Student: An isoleucine on a strand near the N-terminus lies at the centre of this site on a GNAT family N-acetyltransferase from Pseudomonadota.

The target is: MAAVKEQTSIQIRSAIQADYEGLLALDTVASQEPERALQIQGWIQKSQCYVAEREGILLGYGVLNYHFFGHGFVEMLMVGESGRGQGIGSALLRYFRQISQTEKLFSSTNQSNQAMHGMFQKLGFRRSGVIENLDEGDPEIVYVSLANTEPEA

The starting minibinder is: MRRLSDEEFDRLFRRYLEFASPEAQRKVAELEARGANLQIVMFLPDPDPEAGEAYFLLTDLDTGEEFEFLATAPKQ

The predicted pose of the binder on its target:
């Protein structure tokens, strides 16, 4: 990289216990809700949590587990203020597609969250269903990607 | 997997690039030749970051151009 004008080096890796305090700071819900802090701790302990970081600064995290009818499910995707505008969310999703143990990888977002719809569509996720009644007036839209989907020949 | 220093990040990037496709190698050379403002996202194999399949996402931060590739490095 000596020839490039400037380099931003981002690692995506499994979260470790030492990341916990940084994840609590990054996730503003965790500072207000004890349940979220407990979830983050559990996700780290179960090896379901993955972080994006640059020079020791956490930029975002995501959670991959297999609780959705036995299929891979991206349960959380959180990009902190320091990570915005750098494609961290899409990078985490691409990573999860790469490492998922199941052919089908699911995730979801509220209908109102246009940024997430755009991200899913850009990455080739397809709409798979709707879950009503989780949030009043803002249904959850389910997306699916085939982790081993071959490109068009 | 633990945090990487800048030096370790660059070394591993260069190691995996040696095993990447000619297209990926040319793309990196092009980005370097024009002095791009480059973001590299690196996903290394676990638990041995030195061997296995790694994934890279390159973004030219001035143009928004993205390029991704896989590379598989052999065991030491």
């Amino acid at each position: 990289m000596a020839a490039v004008k400037e380099q931003t080096s981002i690692q995506i890796r499994s979260a470790i216990q030492a990341d916990y305090e940084g994840l609590l700071a990054l996730d503003t819900v965790a500072s207000q809700e004890p349940e979220r802090a407990l979830q983050i701790q559990g996700w780290i302990q179960k090896s379901q949590c993955y972080v994006a970081e640059r020079e020791g600064i956490l930029l975002g995290y995501g959670v991959l587990n297999y609780h959705f009818f036995g299929h891979g499910f991206v349960e959380m995707l959180m990009v902190g203020e320091s990570g915005r505008g750098q494609g961290i969310g899409s990078a985490l999703l691409r990573y999860f597609r790469q490492i998922s143990q199941t052919e089908k990888l699911f995730s979801s977002t509220n209908q109102s969250n246009q940024a997430m719809h755009g991200m899913f569509q850009k990455l080739g996720f397809r709409r798979s269903g709707v879950i009503e009644n989780l949030d009043e007036g803002d249904p959850e839209i389910v997306y699916v990607s085939l982790a081993n989907t071959e490109p068009e020949a | 997997m633990r945090r990487l220093s800048d030096e370790e990040f660059d070394r591993l990037f260069r190691r995996y690039l040696e095993f990447a496709s000619p297209e990926a190698q040319r793309k990196v050379a092009e980005l370097e030749a024009r002095g791009a403002n480059l973001q590299i996202v690196m996903f290394l194999p676990d638990p041995d970051p030195e061997a296995g399949e790694a994934y890279f996402l390159l973004t030219d931060l001035d143009t928004g151009e993205e390029f991704e590739f896989l590379a598989t490095a052999p065991k030491q």

How do they meet?

Tutor: The binder's first strand pairs with the target strand carrying that residue, Ile10. Every structure and binding change here is a computational prediction, not an observation.

Student: On that binder strand, Val41 rests against target Ile10, Ile12 and Ala91. Does V41I make the binder stick better?

Tutor: No, predicted binding is worse. Isoleucine keeps the same partners, so its extra carbon may crowd a space that valine already fills.

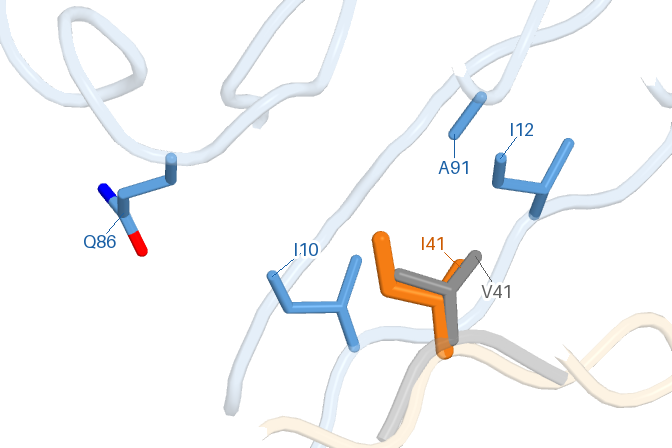
V41I, with the old side chain gray, the new one orange, and target Ile10, Ile12 and Ala91 blue. In every panel, a dashed line is a polar contact in that particular model; a bond that most other predictions lack is treated as absent in the text.

Student: Binder Ile40 touches target Gln7 and makes backbone hydrogen bonds with Thr8 and Ile10. What does I40L do?

Tutor: It impairs predicted binding, and the mutant has no reliable pose. Isoleucine branches next to the backbone, which may support the strand better than leucine does.

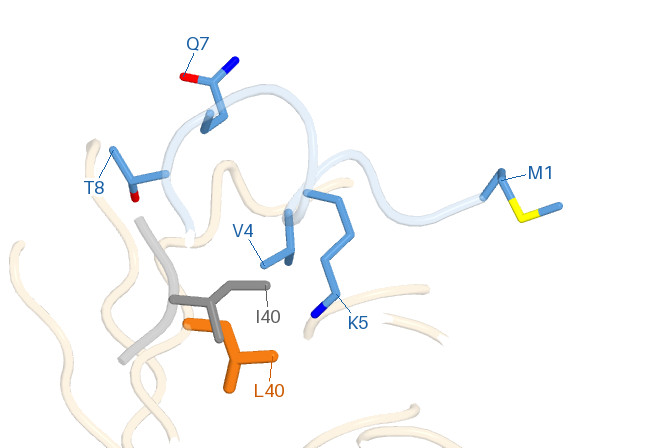
I40L beside target Gln7 and Thr8.

Student: Phe9, in the binder's first helix, lies against target Ser9 and Ile10. Is F9Y favourable or unfavourable?

Tutor: Unfavourable, as modelled. Its placement is uncertain, but the added hydroxyl may be hard to accommodate against the strand.

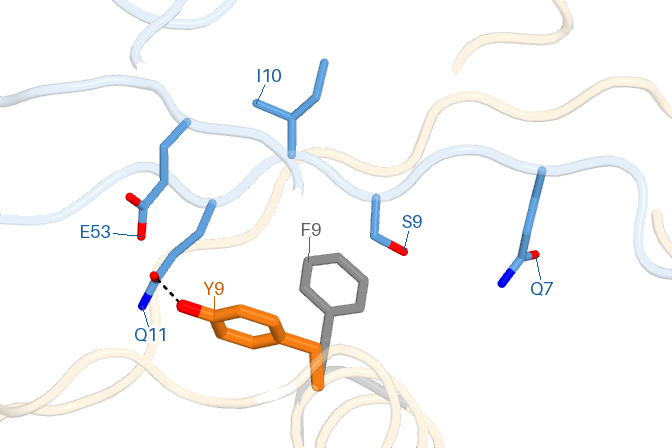
F9Y near target Ser9, Ile10 and Gln11.

Student: Binder Phe43, on the first strand, contacts target Ile12 and Tyr95. How does F43Y affect recognition?

Tutor: Recognition is predicted to suffer. Tyrosine keeps Tyr95 but loses Ile12, perhaps because the ring shifts to make room for its hydroxyl.

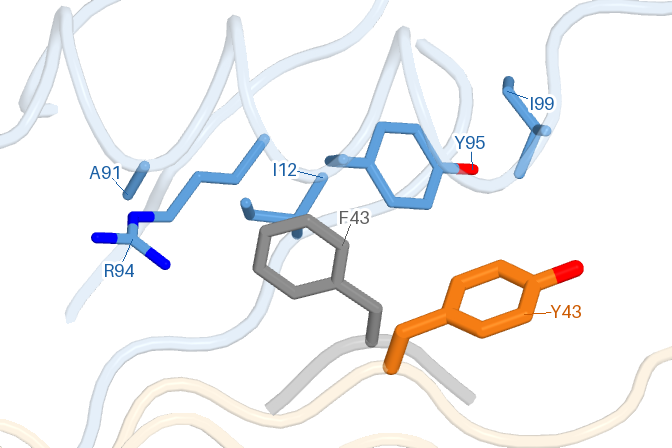
F43Y with target Ile12 and Tyr95.

Student: On the same strand, binder Gln39 touches target Thr8 and Ile10 and hydrogen-bonds to the Gln86 backbone. True or false: Q39E binds less well than the parent sequence.

Tutor: True, far less well in the prediction, with no dependable pose. Glutamate cannot donate a hydrogen bond as glutamine can, and probably puts a charge beside nonpolar Ile10.

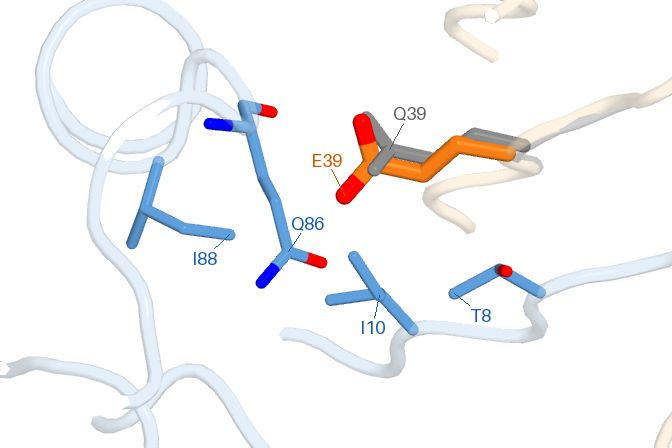
Q39E laid onto the parent's pose, near target Thr8, Ile10 and Gln86.

Student: Glu68, on the binder's third strand, forms a salt bridge with target Arg94. Does E68R improve binding?

Tutor: No, computed binding is far worse, and no clear arrangement emerges. Reversing the charge likely turns attraction to Arg94 into repulsion.

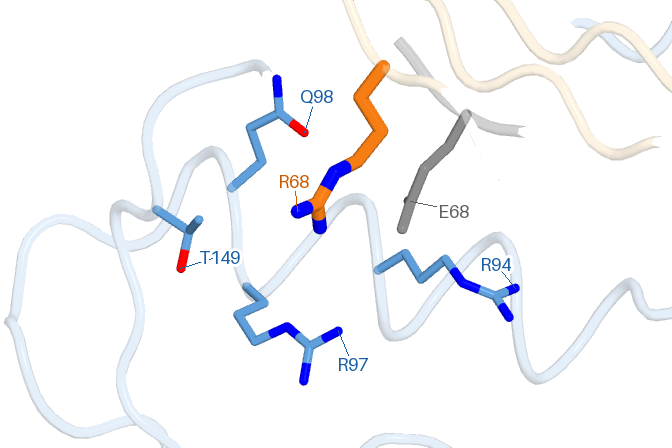
E68R near target Arg94, Arg97 and Gln98.

Student: Leu38, on the binder's first strand, touches target Val4 and pairs with the backbone of Glu6 and Thr8. Explain what L38F does.

Tutor: It weakens modelled binding. That pairing survives, but the Val4 contact goes, as does the backbone bond from binder Ala36 to target Lys5. The ring may displace this end of the target.

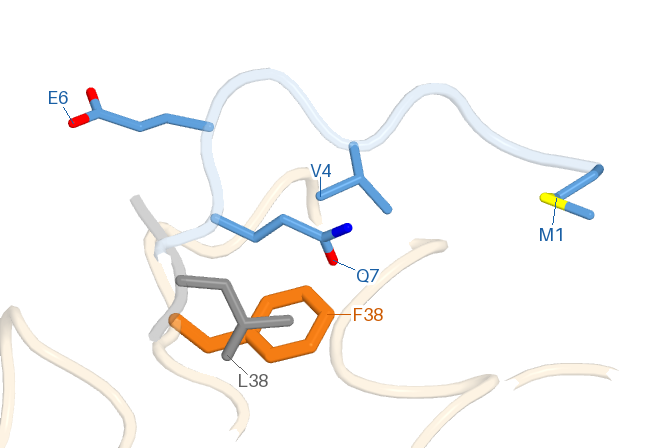
L38F beside target Val4 and Glu6.

Student: Is Q39T favourable, replacing the binder glutamine that reaches target Thr8, Ile10 and Gln86?

Tutor: It is predicted to be unfavourable. Threonine retains only Ile10. Although it suits strands, it seems too short to reach the Gln86 backbone.

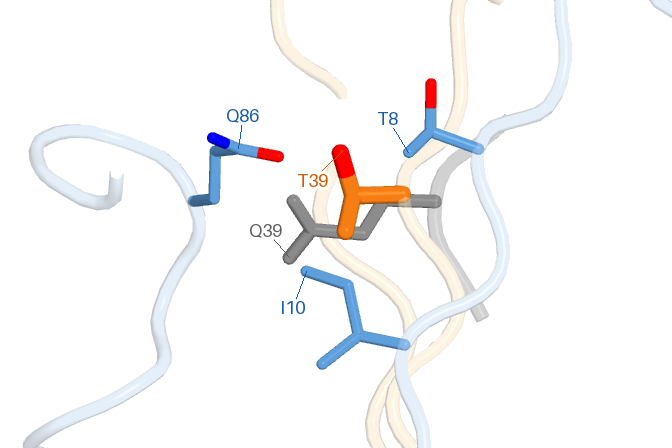
Q39T with target Thr8, Ile10 and Gln86.

Student: How does recognition respond to I40A, which trims the binder side chain lying against target Gln7?

Tutor: Predicted recognition suffers greatly, and the mutant cannot be placed with confidence. Alanine probably gives up both packing and strand preference.

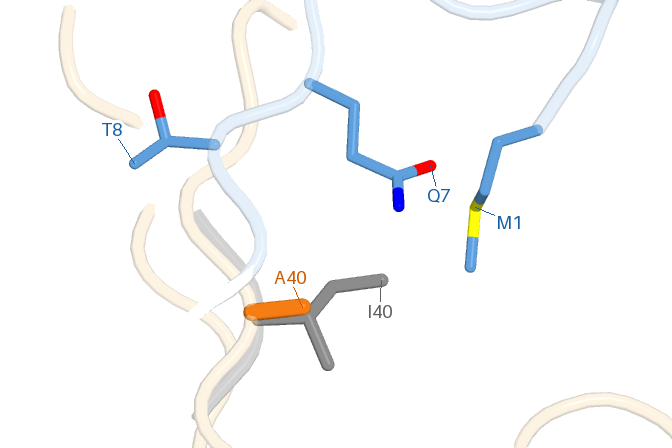
I40A laid onto the parent's pose, beside target Gln7 and Thr8.

Student: Leu61, in a binder loop, only grazes target Thr8. True or false: L61R weakens binding.

Tutor: True, according to the prediction. There is no trustworthy pose, and leucine's slight contact does not explain the loss.

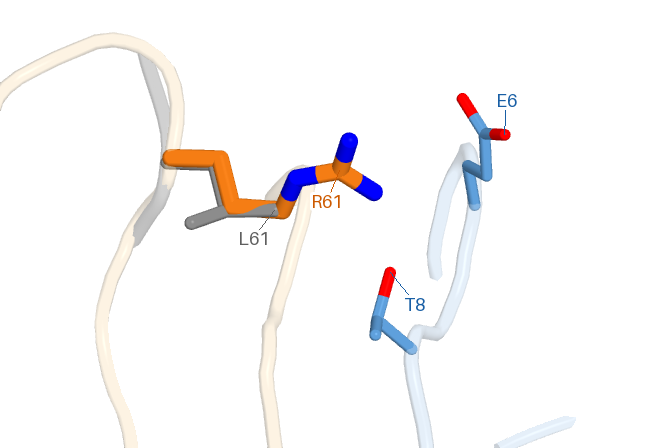
L61R laid onto the parent's pose, near target Glu6 and Thr8.

Student: Does F9N help, putting a small amide where the binder's ring meets target Ser9 and Ile10?

Tutor: No, expected binding is worse. Asparagine just brushes target Ser9 and Gln11, while binder Ala36 and Leu38 lose their contacts with target Lys5 and Val4, respectively. The ring may steady the wider interface.

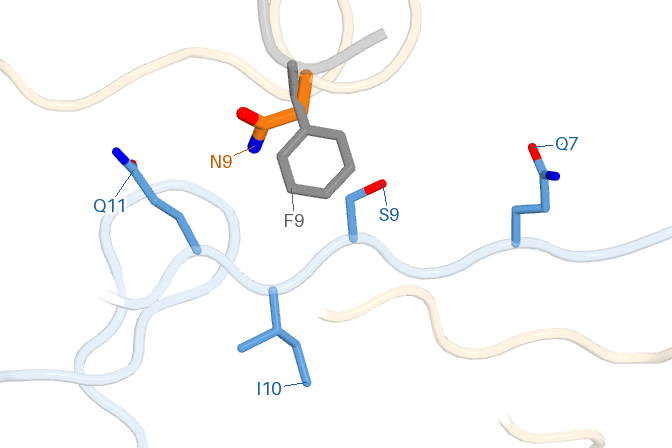
F9N near target Ser9, Ile10 and Gln11.

Student: What does I40M do, at the binder position next to target Gln7?

Tutor: It severely impairs predicted binding and leaves the pose unresolved. Methionine is hydrophobic but flexible and unbranched, which suggests that isoleucine's shape matters.

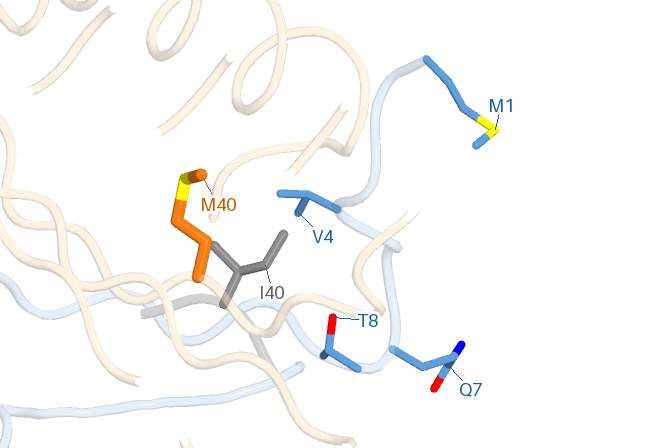
I40M beside target Gln7 and Thr8.

Student: F9W enlarges the binder ring over target Ser9 and Ile10. Favourable or unfavourable?

Tutor: Strongly unfavourable in the model, with no settled placement. Tryptophan may be too bulky. Taken with tyrosine and asparagine, it points to a space suited to a plain phenyl ring.

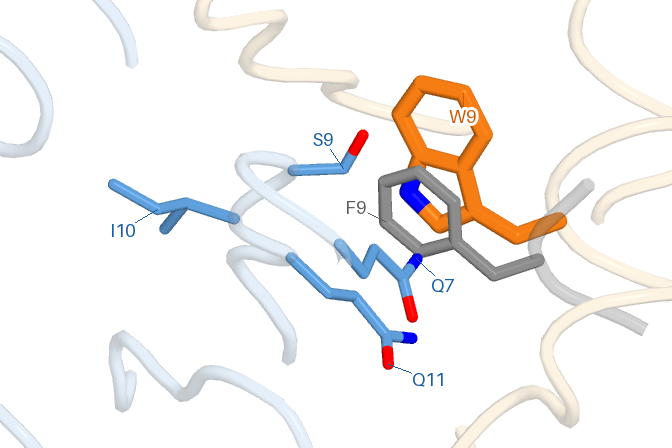
F9W with target Ser9, Ile10 and Gln11.

Student: Leu70, on the binder's third strand, makes marginal contact with target Gln98. How does L70T affect recognition?

Tutor: Predicted recognition improves, and this mutant becomes the parent sequence. Threonine's contact is just as marginal, so the contacts offer no explanation. A small, polar, strand-favouring residue may simply suit this position.

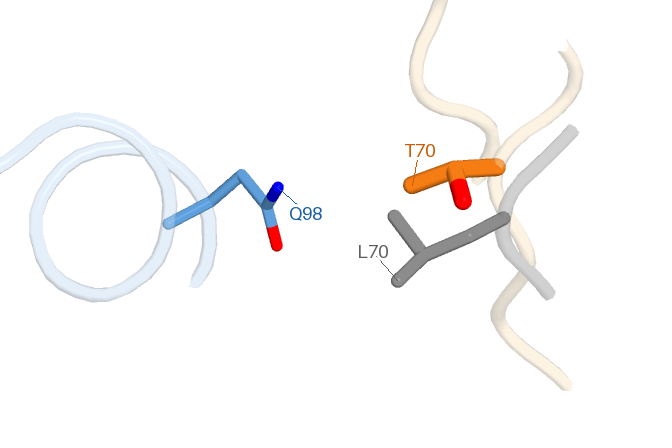
L70T beside target Gln98.

Student: In this parent, Asp10 on the binder's first helix hydrogen-bonds to target Gln7. True or false: D10S binds less well.

Tutor: True, predicted binding falls sharply. Serine makes no lasting target contact, probably because it is too short. Binder Met1 also loses its packing against target Arg13, and binder Leu38 against target Val4.

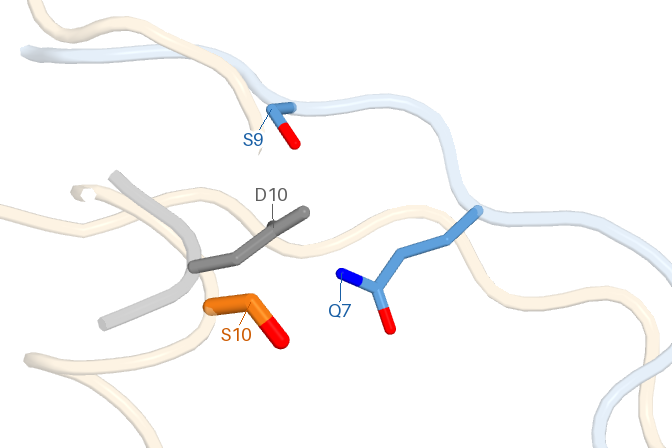
D10S near target Gln7 and Ser9.

Student: Binder Phe43 now lies against target Ile12, Arg13 and Tyr95. Does F43G make the binder stick better?

Tutor: Yes, predicted binding improves greatly, and the substitution joins L70T in the parent sequence. Glycine hardly meets Ile12 and Tyr95, but hydrogen bonds involving the backbone appear from binder Met1 to target Arg13 and Ser14, and from binder Leu4 to target Gln11. Salt bridges from binder Asp62 to target Lys5 and binder Glu68 to target Arg94 disappear. Removing the ring may let the binder's N-terminus settle along the target strand, which tyrosine would not allow.

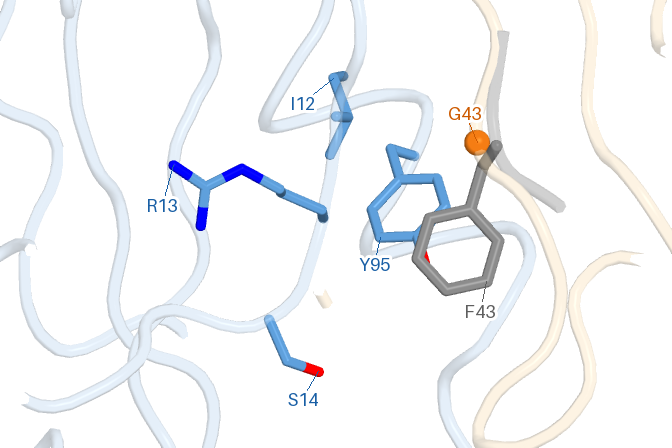
F43G with target Ile12, Arg13, Ser14 and Tyr95.

Student: Gly35, in a binder loop, skims target Ala3, Val4 and Lys5. Explain what G35W does.

Tutor: It leaves computed binding about the same, so the parent keeps glycine. Tryptophan rests against Val4 and Lys5, but contact with a probably flexible tail may be worth little.

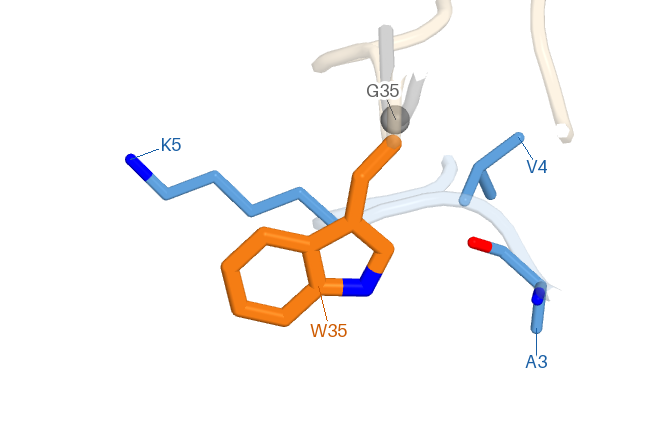
G35W near target Ala3, Val4 and Lys5.

Student: Binder Ile40 still touches target Gln7 and pairs with Thr8 and Ile10. Is I40L favourable or unfavourable in this parent?

Tutor: Unfavourable again, by prediction. The backbone bonds hold, but the packing against Gln7 goes, along with binder Asp10's hydrogen bond to it. Isoleucine may both support the strand and position Gln7.

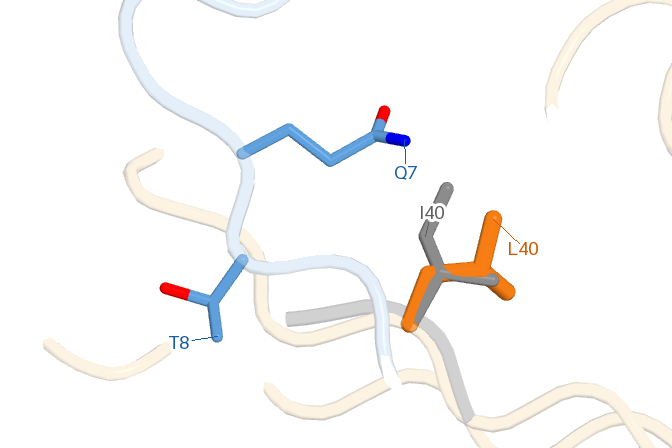
I40L with target Gln7 and Thr8.

Student: Which design ranks highest overall?

Tutor: L70T/F43G, which is predicted to bind far better than the start and has a confidently modelled interface.

Its sequence is: MRRLSDEEFDRLFRRYLEFASPEAQRKVAELEARGANLQIVMGLPDPDPEAGEAYFLLTDLDTGEEFEFTATAPKQ

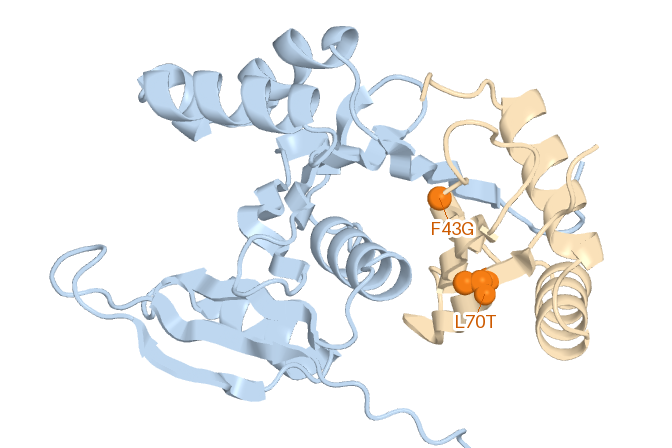
The whole complex, with the target pale blue, the binder pale orange and L70T/F43G as orange spheres.

Student: What does this target want from a binder?

Tutor: The predictions favour a binder strand, residues 38 to 42, paired with the target backbone from Glu6 to Ile12. Along it they prefer Leu38 against target Val4, the long neutral amide of Gln39 reaching target Gln86, branched Ile40 against target Gln7, and compact Val41 among target Ile10, Ile12 and Ala91. From the binder's helix they favour the plain ring of Phe9 and the hydrogen-bonding carboxylate of Asp10.

They also favour glycine over a ring at binder position 43, apparently letting the N-terminus extend the pairing, and threonine over leucine at 70. They disfavour extra bulk at 9, 38 and 41, shorter side chains at 9, 10 and 39, negative charge at 39, and leucine, alanine or methionine at 40. Arginine fares poorly at 61 and especially at 68, facing target Arg94, even though the best design does without the Glu68 salt bridge.